Interviewer: What chemical problem does this site pose?

Designer: The target, a bacterial TIGR00725 family protein, presents aromatic and aliphatic side chains mixed with serines and bordered by charged loops. A binder has to cover the greasy surface without stranding polar groups away from water. All structures and binding outcomes here are computed, not measured.

Interviewer: The target sequence is: MRHKQVAVIGDADASPEAEAFAEELGRVIGRNGWALISGGRDGVMGAASRGCRDAGGVVVGILPTSDDSAGNPHCQVLLPTGMGWTRNSLTALAGDVVVAIGGRAGTLSEIAFAWSYGKPVLAATGFGGWSERLAGEAIDDRRPDRLEPVADARAAEALLRRLLGSEDGA

The starting minibinder, 65 residues long, is: MSEEEFEEVLEETIETGSEEEVKEKVRKILAKEDLSEEEREEVLEGFMDNFREVKKMVKVANSNN

Predicted structure:
């Protein structure tokens, strides 16, 4: 049985507030026994990786380059892909749920992949960026659901538990 | 096409860029790479698929402003 996997997406250069949220979310992921998937770099990715690793969780980074030199130090597994930008599709695909924290165009591209692949998307509020601009929105009629807003790690944990594990969330 | 090149094209075009403008920018980048014509068109097609999805999201976000 594989781990349930939470993909965390956001900028490599993020505000201290966004990084603090990402780190707490990483701790949520690790202590719930889920694996963290990210693009493997700094910022949101690095902070979430650190939190998950500190909580004893499995941490995977999927890098766009052909070597692993850009990987943040908290990833236990680094996957250098050499795929450049198309690696963004793999980050989205690897998540059973995707959590977006702020973000510019690269993050928006990953949100778009996640939506297209039918993944539940949690969108953090309070940090600006595309996660905030899209939180609560339905994108199109391909899906009946919306990007789910989350304002803090406790709200994110409640939703993740409903989506990934217990009948309590069904 | 590097992640940096991708992000630059997207940032320049997501609010106002036409598909033709985007295709031209991407083709120019890909012309520098050692790719066959078929490979270039496959990469371009993949890029444009994601761009169209991104544009839907931009339109939704702008409808709420």
């Amino acid at each position: 049985m594989r781990h349930k996997q939470v993909a965390v997406i956001g900028d490599a250069d993020a505000s201290p507030e966004a990084e603090a949220f990402a780190e707490e979310l990483g701790r949520v992921i690790g202590r719930n026994g889920w694996a963290l998937i990210s693009g493997g770099r700094d910022g949101v990715m690095g902070a979430a990786s650190r939190g998950c690793r500190d909580a004893g969780g499995v941490v995977v980074g999927i890098l766009p380059t052909s070597d692993d030199s850009a990987g943040n130090p908290h990833c236990q597994v680094l996957l250098p892909t050499g795929m450049g930008w198309t690696r963004n599709s793999l980050t989205a695909l690897a998540g059973d749920v995707v959590v977006a924290i702020g973000g510019r165009a690269g993050t928006l591209s990953e949100i778009a992949f996640a939506w297209s692949y039918g993944k539940p998307v949690l969108a953090a509020t309070g940090f600006g960026g595309w996660s905030e601009r899209l939180a609560g929105e339905a994108i199109d009629d391909r899906r009946p659901d919306r990007l789910e807003p989350v304002a803090d790690a406790r709200a994110a944990e409640a939703l993740l538990r409903r989506l990934l594990g217990s009948e309590d969330g069904a | 096409m590097s992640e940096e090149e991708f992000e630059e094209v997207l940032e320049e075009t997501i609010e106002t860029g036409s598909e033709e403008e985007v295709k031209e920018k991407v083709r120019k980048i890909l012309a520098k790479e050692d790719l066959s014509e078929e490979e270039r068109e496959e990469v371009l097609e993949g890029f444009m698929d994601n761009f169209r999805e991104v544009k839907k999201m931009v339109k939704v976000a702008n409808s709420n402003n």

What happens with F6M and E11D, in the binder's first helix?

Designer: The variant scores above the start and becomes the baseline. M6 keeps phenylalanine's contact with target W85 but leaves S109, while D11 stays against target A105 without the former backbone hydrogen bond. Binder E3 gains W85 as M1 loses it, and binder I14 shifts from target W130 to L108. These exchanges don't clearly explain the gain.

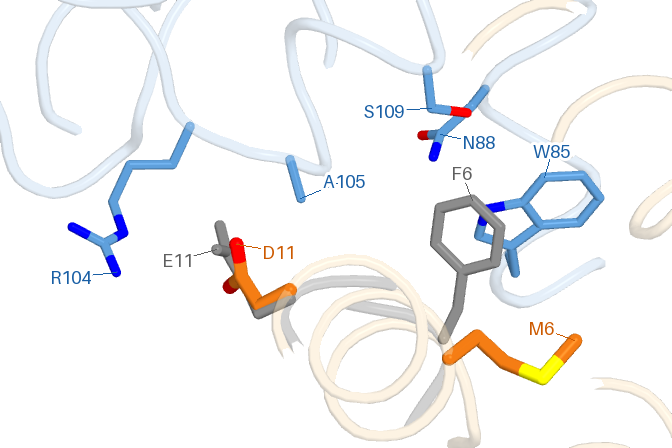
F6M and E11D near target W85, A105 and S109, with old side chains gray, new ones orange and target residues blue. These views use one predicted model apiece and draw its polar contacts as dashes; only those that persist from model to model count as bonds in the text.

Interviewer: And F47Y with M57V, in the third helix?

Designer: Predicted binding is much weaker. Y47 still lies against target W85. Binder M57 reaches among target L108, I111, A112, W115, L134 and I139, whereas valine misses I111 and W115. A short, branched side chain probably underfills that pocket, though the tyrosine may also cost something.

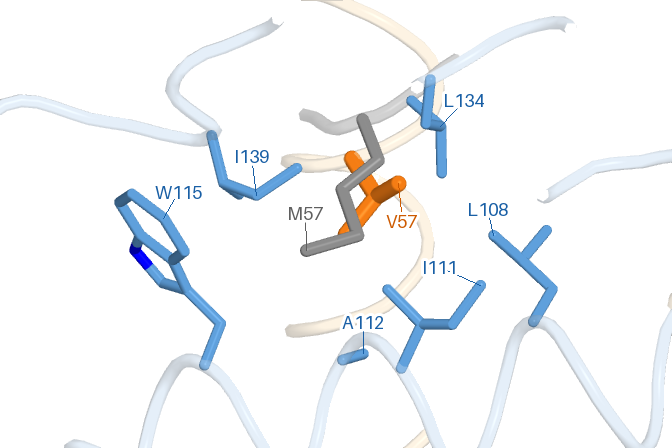
M57V among target L108, I111, A112, W115, L134 and I139.

Interviewer: What about N50F and A61L, on that same helix?

Designer: The calculation strongly disfavors them. In the baseline, N50 sits against target W85 and F113 and hydrogen-bonds to both the side chain and backbone of S109, while A61 touches target R133. Phenylalanine cannot make those bonds, but the variant has no reliable predicted placement, so that explanation is tentative.

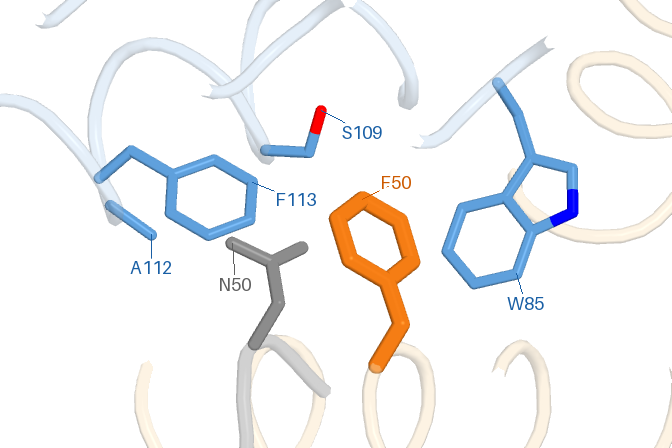
N50F beside target W85, S109, A112 and F113.

Interviewer: How about M1A at the amino terminus, with K56E and V58I in the third helix?

Designer: That combination is expected to reduce affinity. K56 pairs with target D140; glutamate gives up that salt bridge and only grazes I139. I58 keeps target W130 and adds L108, and position 1 has no stable contact either way. I suspect the charge reversal, although it isn't isolated.

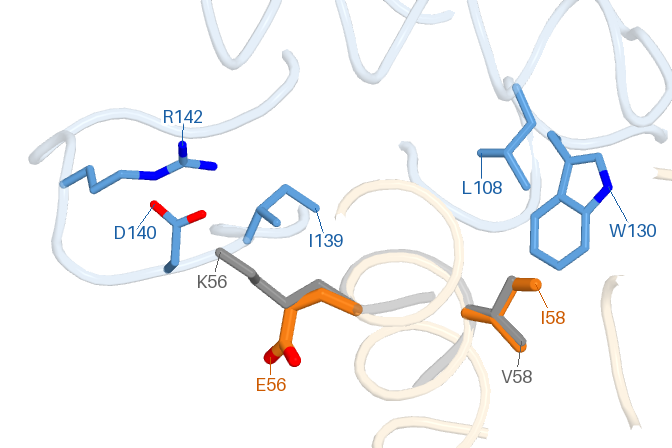
K56E and V58I with target L108, W130, I139, D140 and R142.

Interviewer: What do F47M and N50S do?

Designer: They score far below the baseline. M47 still meets target W85, but S50 hardly reaches W85, S109 or F113, and the hydrogen bonds to S109 disappear. Being polar may not suffice here, since serine lacks the reach of asparagine's amide. Losing the ring at 47 could contribute too.

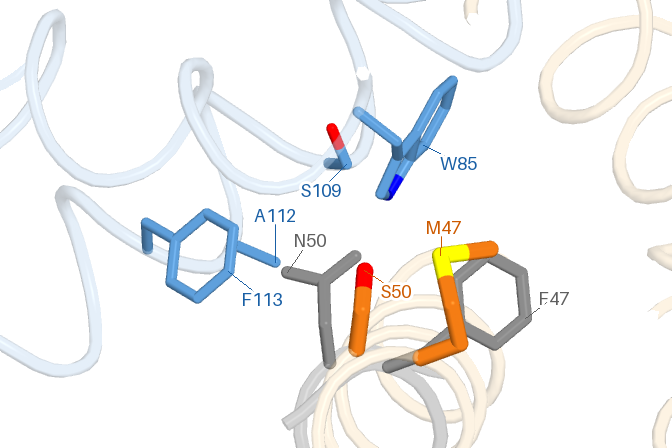
F47M and N50S near target W85, S109 and F113.

Interviewer: Suppose E3L in the first helix accompanies E53F in the third?

Designer: By the model, that variant is less likely to bind. L3 retains contact with target P64 and W85 but forfeits salt bridges to target R41 and R87. F53 trades its bridge to target R142 for broad packing that includes A112, W115 and S116. The added packing apparently fails to repay the lost charge pairs.

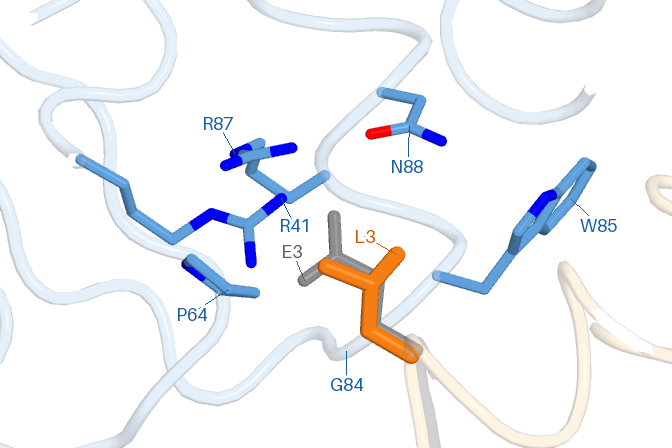
E3L beside target R41, P64, W85 and R87.

Interviewer: And F47L with M57V?

Designer: Predicted affinity drops sharply. L47 touches target T86 as well as W85, but V57 again falls short of I111 and W115. The repeat adds to the suspicion that this pocket needs a long side chain, although both valine variants also replace binder F47.

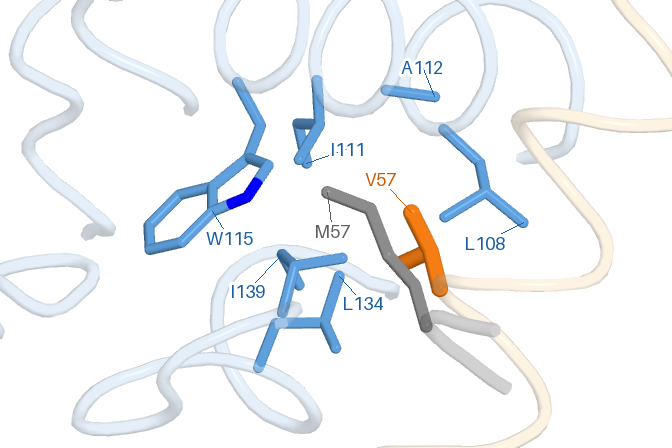
M57V with target L108, I111, W115 and I139.

Interviewer: How do E3D, E53L and V58T fare?

Designer: They score about level with the baseline, which stays. D3 keeps the salt bridge to target R41 but loses R87. L53 exchanges its charge pair for packing against target A112, W115, S116 and R142, and T58 still touches W130. Gains and losses may cancel.

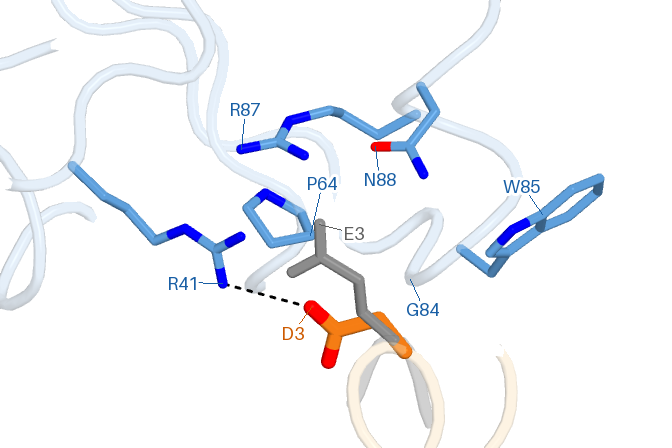
E3D near target R41, P64, W85 and R87.

Interviewer: What about S2I, in the binder's opening loop, with E53D?

Designer: Predicted binding is essentially unchanged, so neither is kept. Position 2 only brushes the target with either side chain. D53 preserves glutamate's mixed situation, attracted to target R142 but close to the like charge of D140.

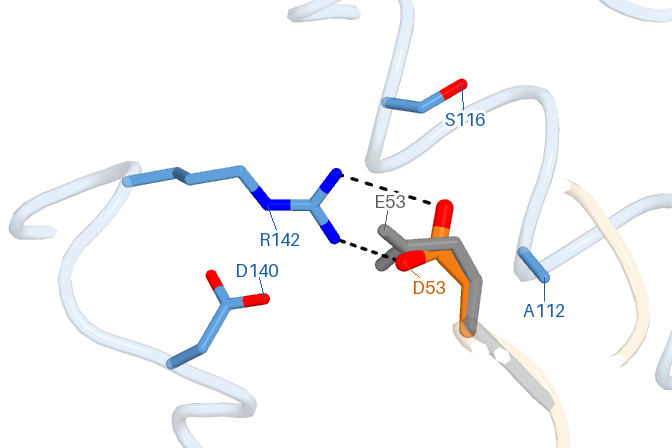
E53D beside target A112, S116, D140 and R142.

Interviewer: What follows from L10W and D11N in the first helix?

Designer: The variant is far less likely to bind, by the model. W10 touches target A105 just as leucine does, N11 nearly loses that residue, and binder E7 leaves target G106. The bulky indole may fit poorly where the helix approaches these small residues, but the contacts hardly explain so large a drop.

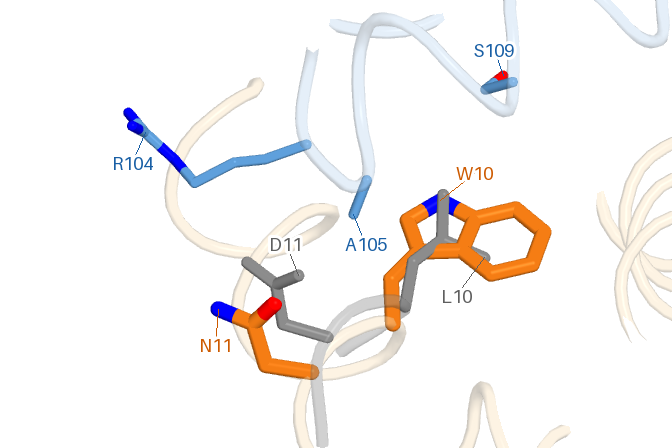
L10W and D11N near target R104, A105 and S109.

Interviewer: And F47R with V58A?

Designer: Those are heavily disfavored by the calculation. R47 still meets target W85 and A58 still meets W130, but binder N50 loses its contact with W85. Plausibly, a charged side chain replaces phenylalanine poorly against an indole, and alanine covers less surface than valine. Their shares can't be separated.

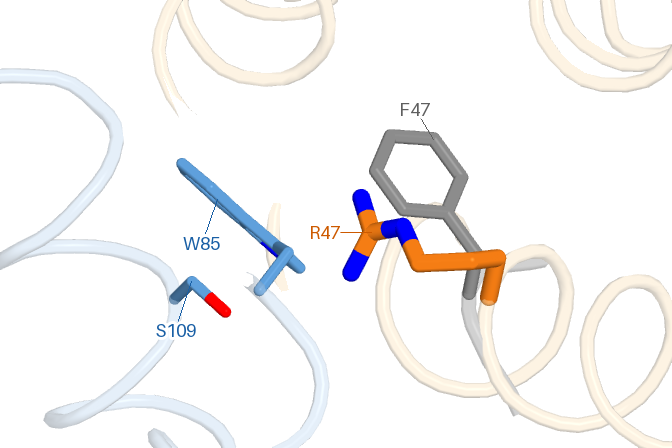
F47R with target W85 and S109.

Interviewer: What about I14Q, in the loop after the first helix, with V58T?

Designer: This scores far below the baseline. I14 normally rests on target L108 and V58 on W130, but the variant cannot be placed with confidence. Since V58T also appears in a variant with unchanged predicted binding, suspicion falls on putting a polar glutamine beside that hydrophobic patch.

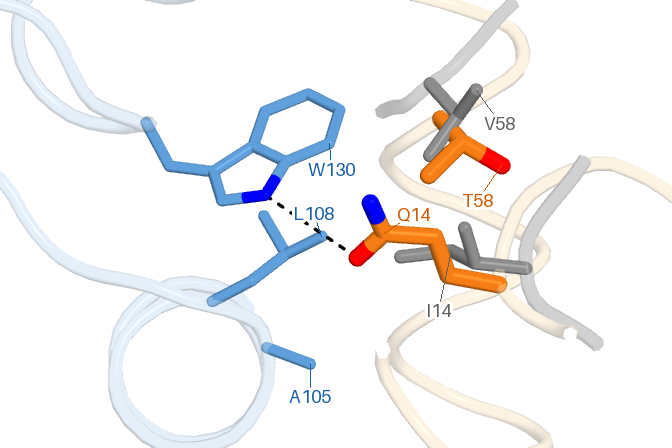
I14Q and V58T near target A105, L108 and W130.

Interviewer: How do G46L and V54I, both in the third helix, compare?

Designer: They are expected to enhance affinity, and both join the baseline. Glycine scarcely reaches target W85, whereas L46 lies against W85, T86 and F113. I54 keeps target L108 and adds S109, and binder V43 gains T86, although binder D11 and A61 lose contacts. Leucine probably fills vacant space, and it generally suits a helix better than glycine, but the credit belongs to the pair.

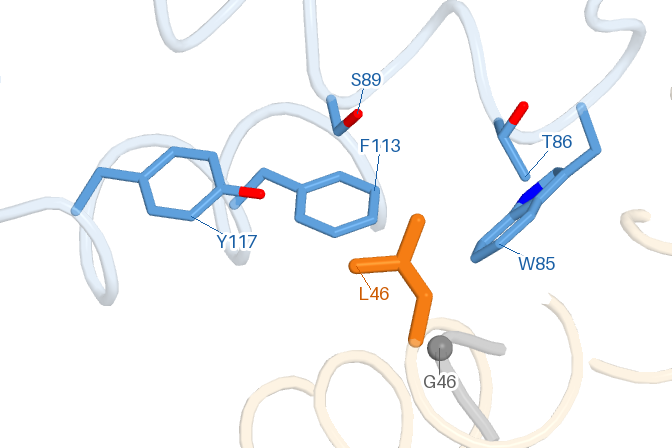
G46L among target W85, T86, S89, F113 and Y117.

Interviewer: And the loop edits E15Y and S18T?

Designer: The calculation has no real preference, so the baseline stands. Y15 makes a hydrogen bond to target R133 where glutamate has no lasting contact, and position 18 has none either way. An added hydrogen bond may gain little when it merely replaces bonds to water.

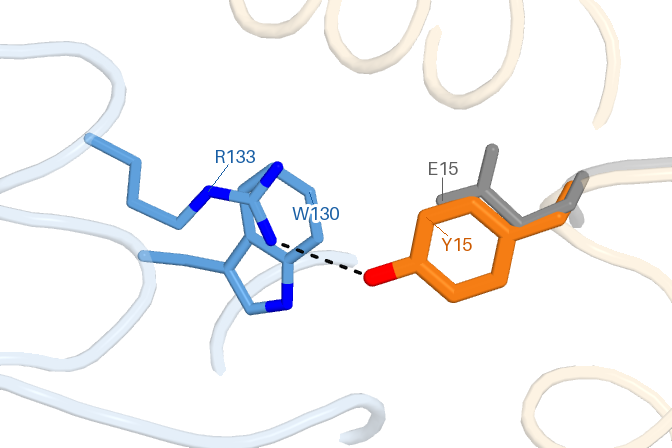
E15Y near target W130 and R133.

Interviewer: What happens with I14M, S18T and E53M together?

Designer: Predicted binding is stronger, and all three carry forward. M14 settles against target W130, which isoleucine only skims in the baseline. M53 gives up the salt bridge to target R142, keeps A112 and S116, and adds W115. Binder A61 regains target R133, while T18 still has no consistent partner. The flexible methionines seem the likely contributors, each reaching a tryptophan.

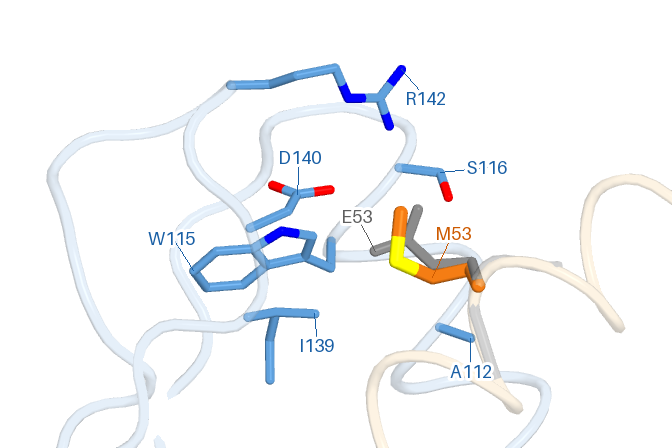
E53M beside target A112, W115, S116 and R142.

Interviewer: How about M1F with K56Y?

Designer: The pair scores below the baseline. F1 finds no stable contact, where methionine makes only glancing ones. Y56 lies against target I139 and D140 but cannot form lysine's salt bridge, and binder M53, M57 and V60 each lose some packing. As with K56E, the result suggests that a positive charge suits this position.

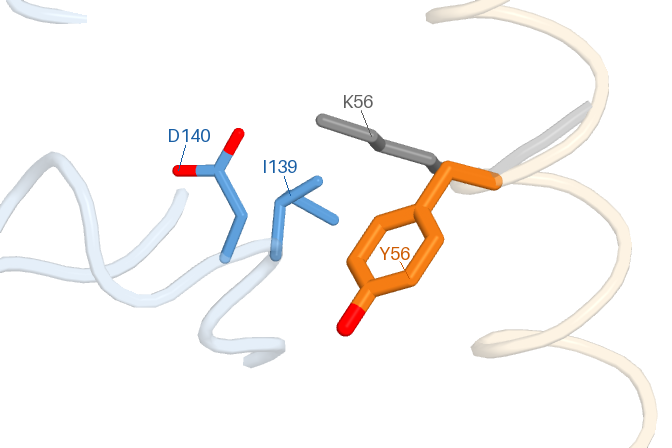
K56Y with target I139 and D140.

Interviewer: And M6F with M53E, restoring the starting residues there?

Designer: That is expected to reduce affinity. Either residue at 6 touches target W85. E53 recovers the bridge to target R142 and hydrogen-bonds to S116, but loses W115 and brings negative charge near D140. Binder M1 also regains its backbone hydrogen bond to W85. The methionines are favored as a pair, perhaps because neutral packing at 53 avoids the competing charges.

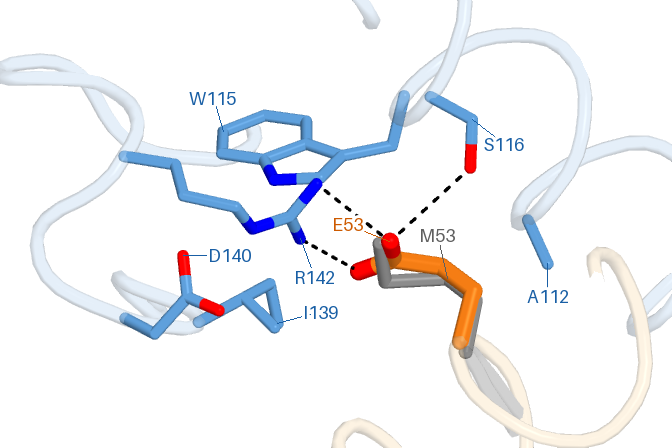
M53E near target W115, S116, D140 and R142.

Interviewer: Which design comes out best overall?

Designer: The one carrying F6M, E11D, I14M, S18T, G46L, E53M and V54I. It scores far above the start, and its interface is predicted with confidence.

Its sequence is: MSEEEMEEVLDETMETGTEEEVKEKVRKILAKEDLSEEEREEVLELFMDNFRMIKKMVKVANSNN

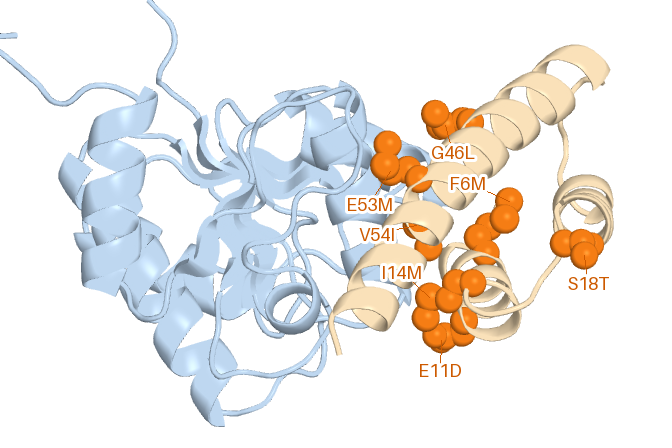
The final complex, with the target pale blue, the binder pale orange and side chains that differ from the start as orange spheres.

Interviewer: So what does this target want from a binder?

Designer: The predictions favor a third helix that carries most of the interface through hydrophobic packing: L46 and F47 against target W85, M53 against W115, I54 against L108, and a long M57 reaching toward I111. Binder M14 and V58 cover target W130, and M6 adds to the packing around W85. They also favor specific polar partners: binder N50 for target S109, K56 for target D140, and an acid at binder position 3 for target R41 and, with glutamate, R87.

Because the edits come in groups, advice on single positions is inference. With that caution, the predictions argue against shortening 57, replacing F47 or N50, removing the charge at 3 or 56, putting tryptophan at 10, or making 14 polar.